The target is a BclA C-terminal domain-containing protein from Oscillospiraceae, and the sequence used here may represent one domain of it.

Target sequence: MMIDASLGRASCCGSCGGMQPCPPFPPPFPPQPFPPIPVPQQEPDSIQLRLAAAQTALANGAAIPFASAVRQIGNGLRYDAGSGAVTVQEPGVYAFSWQVLVQAPAEDTAAPVIALQSLDGQTVLGYSGIPAAAAANGALVSGTAVAPLPAGTAWVLVNASGAPLDIPAAGTAPAVFAGNMTVTEVPVR

Starting binder, a 63-residue helical minibinder: RRTLYDYLAENYDFTREEFNEFIEEFEKEHAGNIGFYGDAEDLIEYMEEQFEEFLRRRRRRRQ

Computed backbone of the complex, before any changes:
């Protein structure tokens, strides 16, 4: 007599020659077809730059010297403070947005213009500007651009006014940024 | 949300090197005019069309 507490084992049917028809399941649990791995494997890259210090007589063609990244997601964008450039580490479509407080020196009649351009100056992605009279006491210049950009390319925001440009301190209570730029890899639906 | 690369990878068979070359060629072809295509959705749609043509050209050269 088996004490084999096979009771719990369903061994099963009483007189089947010792076998149980409980066919085992199946193989397979294998696999259901594994669902495809979820597609988004990384978020779009982004970086935000802030200008911490006022600038006096920033030369025409000079890069706006953002201090460092305030915030960064991913490694597809890198800022170099020495050149003032954002380097694209991974090719893609990128959106730029900038806001810069500008003031023209009192005797200067040149209208402030800010350009987003390649580091070598050969490609301009966008301009923004205001009339000279609007900048006499300080005004915000804003701009945006969207472009497909290859890896290894570098982009700067520069004074493109044709004359020196002041970037005054924006305020101290609360402290307000004199300049800001974000670069974000465009998400696709 | 996803990037252009990830979107294309769902719909086409290509290598990352091929994508890099596509972006480089696209930028050169449109030098100076890239940031002016209406909204980003229109640009992405146009780029997908150009990517299909790009892949066709590369497949022909390999044959």
């Amino acid at each position: 007599m088996m004490i084999d507490a096979s009771l719990g084992r369903a061994s099963c049917c009483g007189s089947c020659g010792g076998m149980q028809p409980c066919p085992p399941f199946p193989p397979p649990f294998p696999p259901q077809p594994f669902p495809p791995i979820p597609v988004p494997q990384q978020e779009p890259d982004s970086i935000q730059l802030r200008l911490a210090a006022a600038q006096t007589a920033l030369a025409n063609g000079a890069a706006i010297p953002f201090a460092s990244a305030v915030r960064q997601i991913g490694n597809g964008l890198r800022y170099d403070a020495g050149s003032g450039a954002v380097t694209v580490q991974e090719p893609g479509v990128y959106a730029f947005s900038w806001q810069v407080l500008v003031q023209a020196p009192a005797e200067d009649t040149a209208a402030p213009v800010i350009a987003l351009q390649s580091l070598d100056g050969q490609t301009v992605l966008g301009y923004s500007g205001i009339p000279a009279a609007a900048a006499a006491n300080g005004a915000l210049v804003s701009g945006t651009a969207v472009a497909p950009l290859p890896a290894g390319t570098a982009w700067v925001l520069v004074n493109a006014s044709g004359a020196p440009l002041d970037i005054p301190a924006a305020g101290t209570a609360p402290a307000v940024f004199a300049g800001n730029m974000t670069v974000t890899e465009v998400p696709v639906r | 949300r996803r990037t252009l690369y990830d979107y294309l990878a769902e719909n086409y068979d290509f290598t990352r090197e091929e994508f890099n070359e596509f972006i480089e060629e696209f930028e050169k072809e449109h030098a100076g005019n890239i940031g002016f295509y209406g909204d980003a959705e229109d640009l992405i749609e146009y780029m997908e069309e150009q990517f299909e043509e790009f892949l066709r050209r590369r497949r022909r050269r390999r044959q």

The site combines strand residues, including the target's Val93 and Pro148, with loops around Pro91 and Pro150 and the C-terminal stretch from Glu185 to Arg189. All structures and binding changes are computed, and none is confirmed by measurement. Each trial modifies the parent sequence, meaning the best design so far, and is compared with it. Replacements are always in the binder.

## Trial 1: positions 1 and 44

Arg1→Val changes a loop residue resting on the target's Pro187, and Ile44→Asn changes a helix 3 residue lying against its Val93 and Val188. The pair is predicted to leave the binder's hold far looser. No reliable binding pose emerges. A polar amide probably suits the valine patch poorly, although the replacements are not tested separately.

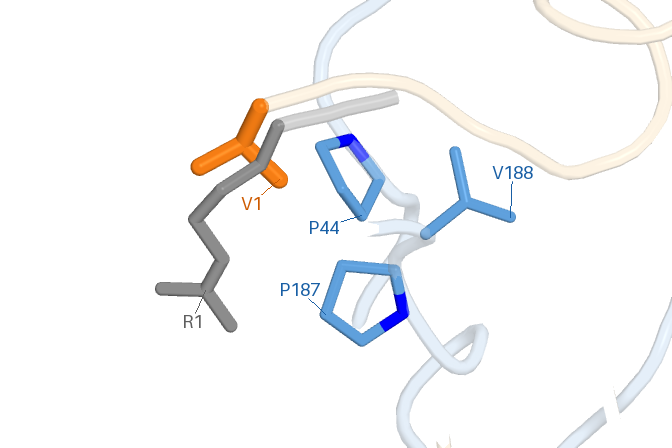
Arg1→Val near the target's Pro44, Pro187 and Val188, with the old side chain gray, the new one orange and target residues blue. Here and below, any dashes link polar atoms that lie close in one sampled model; some don't hold up in repeat predictions, and the text doesn't count them.

## Trial 2: position 7

Tyr7→Arg replaces a helix 1 ring that contacts the target's Val188. The variant is predicted to bind far more tightly and becomes the parent sequence. Arg7 keeps that contact and hydrogen-bonds to the backbone of the target's Arg189. Elsewhere, the binder's Arg16 bonds to the target's Gln89 backbone, and Ile23 reaches Gly92. A long, flexible side chain may let the whole interface settle better.

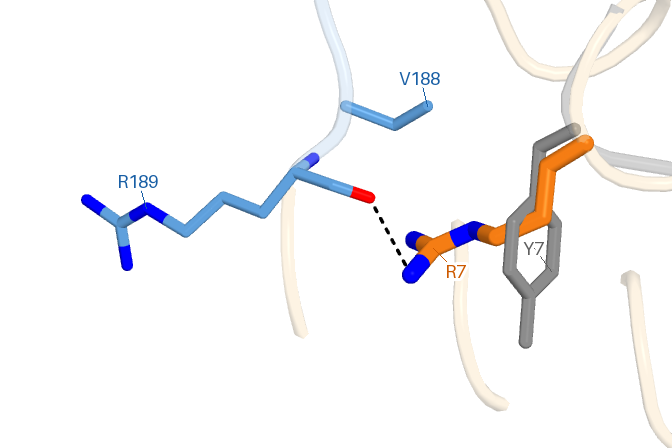
Tyr7→Arg beside the target's Val188 and Arg189.

## Trial 3: positions 7 and 41

Arg7→Trp replaces the arginine just introduced, while Glu41→Asn, in helix 3, replaces a salt-bridge partner of the target's Arg189. Predicted affinity falls sharply. Trp7 still touches Val188 but lacks the backbone bond, and Asn41 makes no lasting contact. The binder also loses its contacts with the target's Gln89 and Gly92, though Glu27 gains one with Pro150. The bulky ring, the shorter side chain at 41, or both may be responsible.

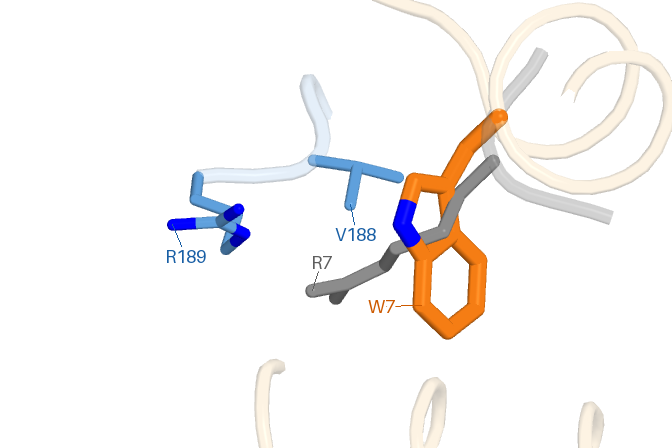
Arg7→Trp beside the target's Val188 and Arg189.

## Trial 4: positions 34 and 44

Ile34→Asn alters a helix 2 contact with the target's Pro148, and Ile44→Glu alters the contact with its Val93 and Val188. The computed outcome is strongly negative for binding. The model finds no dependable pose. Both replacements put polar groups against nonpolar surface, where shedding water is likely to be costly.

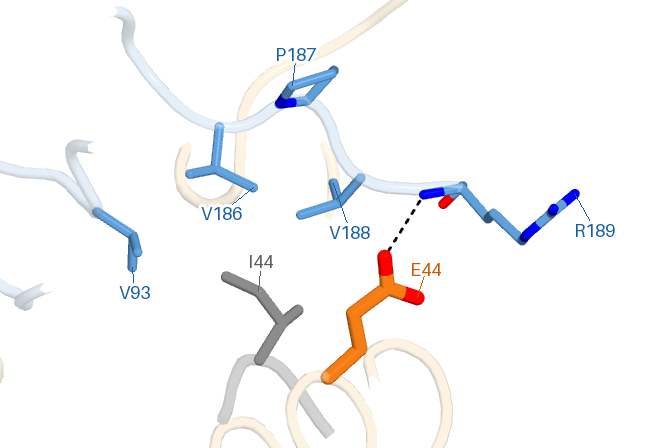
Ile44→Glu with the target's Val93 and Val186 to Arg189.

## Trial 5: positions 1 and 41

Arg1→Ser changes a residue now lying on the target's Pro44, and Glu41→Gln removes the charge paired with its Arg189. The predicted hold is tighter, and both replacements are carried forward. Ser1 only grazes the target's Gln41 and Val188. The binder's Gln41 lies against Arg189 and hydrogen-bonds to the backbone of Pro187 and Arg189. Glutamine can donate bonds that glutamate cannot and reaches farther than asparagine, which may explain the gain, though Ser1 could contribute.

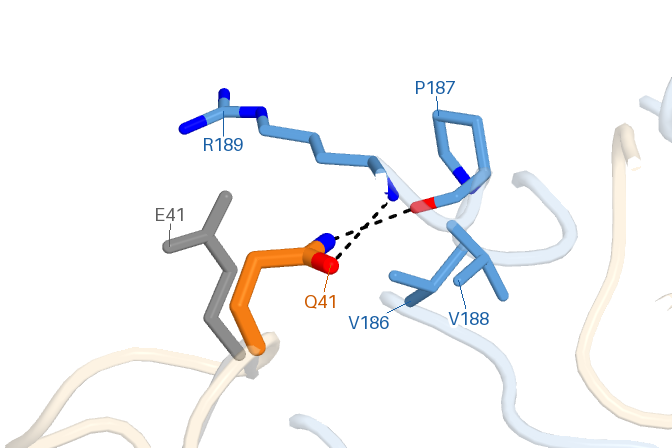
Glu41→Gln alongside the target's Val186 to Arg189.

## Trial 6: positions 36 and 38

Phe36→His changes a helix 2 residue that brushes the target's Val146, and Gly38→Ala changes a loop residue with no stable target contact. The variant is expected to bind much like the parent sequence, which is retained. Neither new residue engages the target, suggesting that both positions are peripheral.

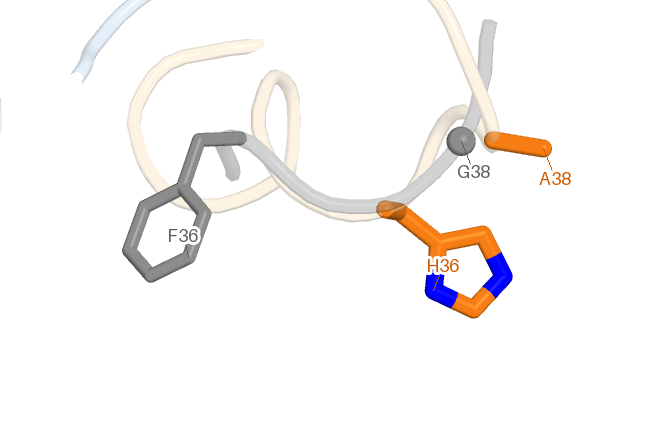
Phe36→His and Gly38→Ala, with the old binder superposed on the new pose and no target residue near enough to draw.

## Trial 7: position 3

Thr3→Trp enlarges a loop residue that sits against the target's Pro44 and Glu185. This greatly weakens predicted affinity. Trp3 adds contacts with the target's Glu43 and Pro187, but the pose shifts: the binder's Ile44 gains Val186 while Phe19 loses Gly92. The ring probably fits only by displacing the binder, so added contact need not mean a better fit.

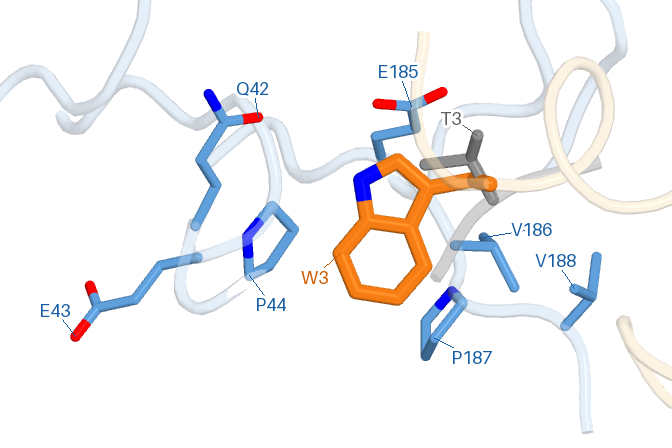
Thr3→Trp among the target's Glu43, Pro44, Glu185 and Pro187.

## Trial 8: position 47

Met47→Ser shortens a helix 3 side chain that spans the target's Val93 and Pro148. The computed effect on binding is negative. Ser47 makes no persistent contact, and is probably too short and polar to cover this hydrophobic patch.

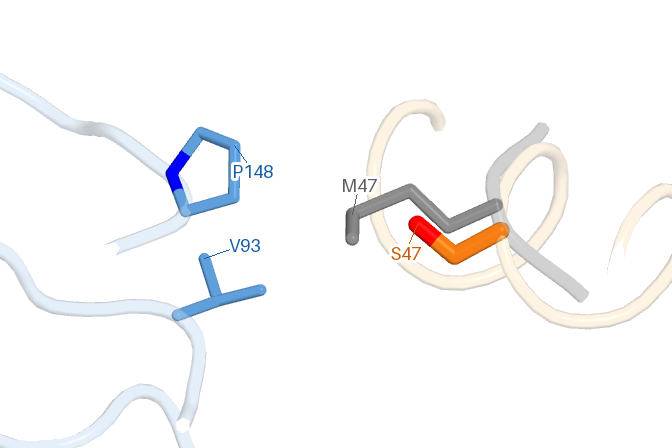
Met47→Ser opposite the target's Val93 and Pro148.

## Trial 9: position 16

Arg16→Lys changes a helix 2 residue that forms a salt bridge with the target's Glu90 and bonds to its Gln89 backbone. The modelled hold stays about as it was, so Arg16 remains. Lys16 keeps the salt bridge and trades the backbone bond for contact with Pro91. Either positive side chain appears adequate.

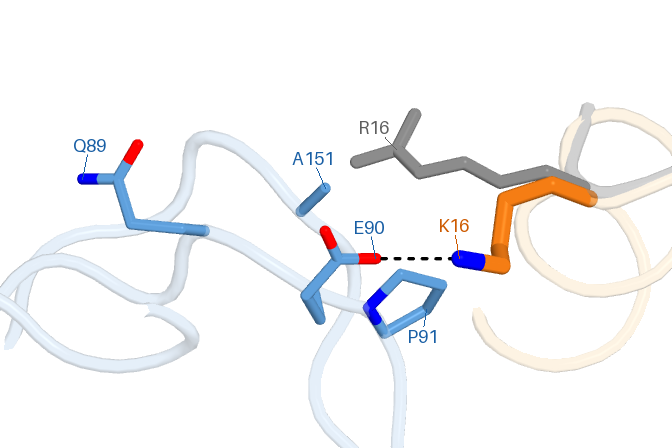
Arg16→Lys near the target's Gln89, Glu90 and Pro91.

## Trial 10: positions 32 and 40

Gly32→Leu changes a helix 2 position without steady target contact, and Ala40→Pro changes a helix 3 residue touching the target's Val186. The variant is predicted to bind about as tightly as the parent sequence and is not adopted. Leu32 stays clear of the target, while Pro40 touches both Val146 and Val186. This extra contact brings no evident benefit.

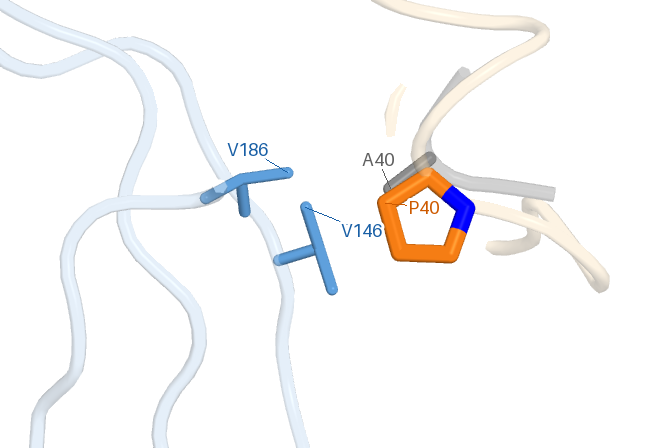
Ala40→Pro beside the target's Val146 and Val186.

## Trial 11: positions 3 and 47

Thr3→Ile alters the contact with the target's Pro44 and Glu185, and Met47→Glu alters the contact with its Val93 and Pro148. Predicted affinity drops steeply. No credible pose is obtained. A charge on the hydrophobic patch is a likely cause, consistent with the serine result, but extra bulk at position 3 may also matter.

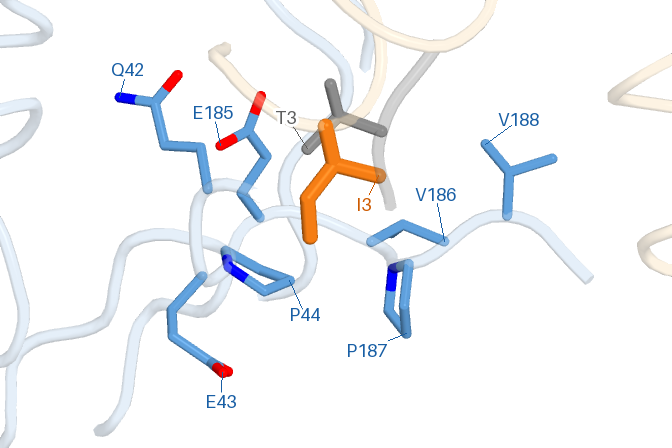
Thr3→Ile near the target's Pro44, Glu185 and Pro187, with the variant superposed on the earlier design's pose.

## Trial 12: positions 23 and 27

Ile23→Val trims a helix 2 residue that contacts the target's Pro91, Gly92 and Pro148 to Pro150. Glu27→Leu, a turn along, replaces an acid lying against its Pro148. The computed outcome is positive for binding, and the variant becomes the parent sequence.

Val23 keeps all these contacts except Gly92, and Leu27 meets the target's Trp155. The binder's Ile34, Gln41 and Ile44 gain contacts with Ala147, Val188 and Val186, respectively, while Thr3 loses Pro44. Leucine plausibly suits this nonpolar surface better than glutamate, but neither replacement can be credited alone.

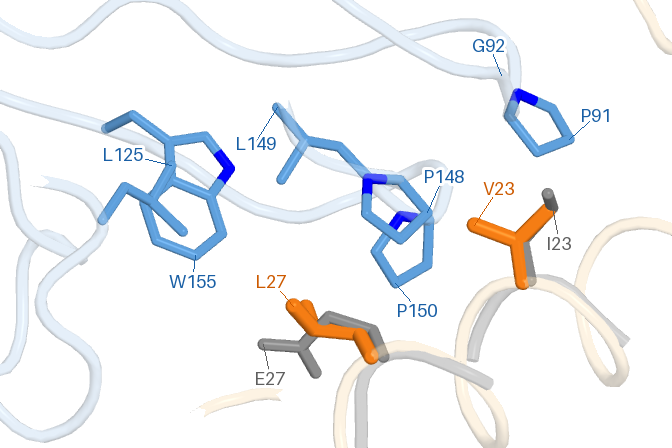
Ile23→Val and Glu27→Leu against the target's Pro91, Pro148 to Pro150, and Trp155.

## Trial 13: positions 2 and 48

Arg2→Lys changes a loop residue whose backbone hydrogen-bonds to that of the target's Val188. Glu48→Ile changes a helix 3 residue with no regular target contact. The predicted hold is essentially unchanged, and the parent sequence stands. Lys2 preserves the bond, which does not involve the side chain, and Ile48 remains off the interface. The binder's Arg7 loses its bond to the target's Arg189.

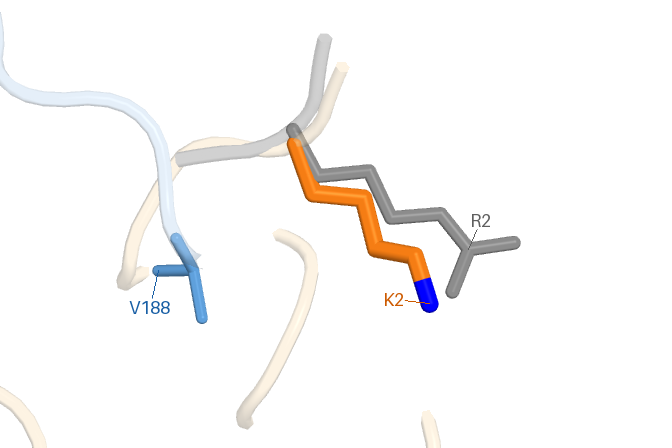
Arg2→Lys beside the target's Val188.

## Trial 14: position 48

Glu48→Ile is now tested alone, again replacing a residue that does not engage the target. The variant is expected to bind like the parent sequence and is not kept. Ile48 makes no contact, yet Arg7 again loses its backbone bond, for reasons the contacts do not reveal. That bond alone therefore seems unlikely to explain the advantage of Arg7.

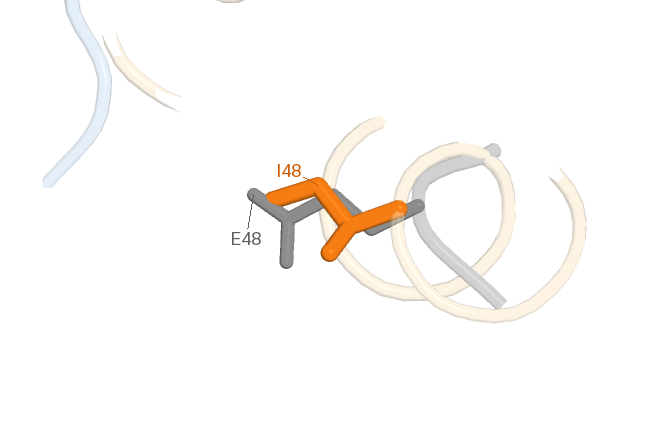
Glu48→Ile, with no target residue close enough to draw.

## Trial 15: positions 24 and 30

In helix 2, Glu24→Ala shortens a residue touching the target's Pro150, and His30→Ile changes one with no consistent target contact. Predicted affinity stays about level, so neither is carried forward. Ala24 still touches Pro150 and Ile30 reaches Pro148, while the binder's Ile34 loses Ala147. These small changes may offset each other.

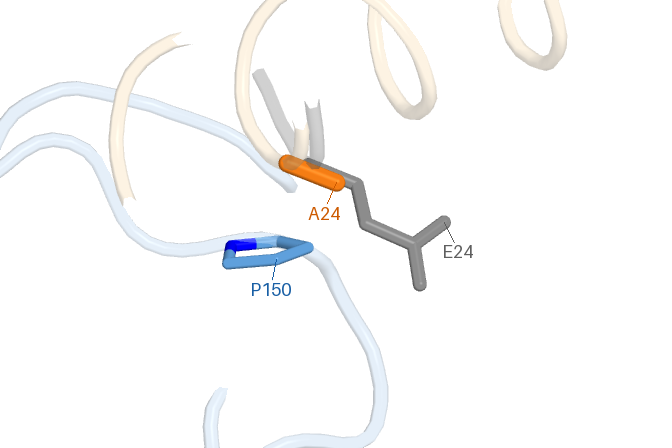
Glu24→Ala beside the target's Pro150.

## Final design

The best design comes from trial 12 and carries Arg1→Ser, Tyr7→Arg, Ile23→Val, Glu27→Leu and Glu41→Gln. It is predicted to bind far more tightly than the starting binder, with a confidently modelled interface.

Final sequence: SRTLYDRLAENYDFTREEFNEFVEEFLKEHAGNIGFYGDAQDLIEYMEEQFEEFLRRRRRRRQ

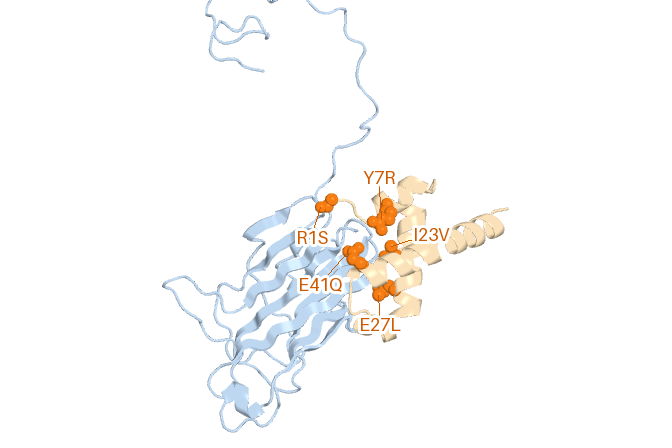
The final complex, with the target pale blue, the binder pale orange and side chains that differ from the start as orange spheres.

## What the predictions favor

The predictions favor a nonpolar center. Binder Ile44 and Met47 cover the target's Val93 and nearby valine and proline residues, while Phe19, Val23, Phe26, Leu27 and Ile34 line the surface formed by Pro91, Ala147 to Pro150, and Trp155.

At the target's C-terminus, they favor long side chains able to hydrogen-bond to exposed backbone: arginine at binder position 7 and, in combination with Ser1, glutamine at 41. Position 2 bonds through its own backbone, and either arginine or lysine serves at 16, opposite the target's Glu90.

The predictions argue against bulk at position 3, aromatic rings at 7, and polar or charged residues at 47. The same probably holds for polar residues at 44 and perhaps 34, though these appear only in paired replacements. The changes tried at 32, 36, 38 and 48, away from the main interface, offer no predicted gain.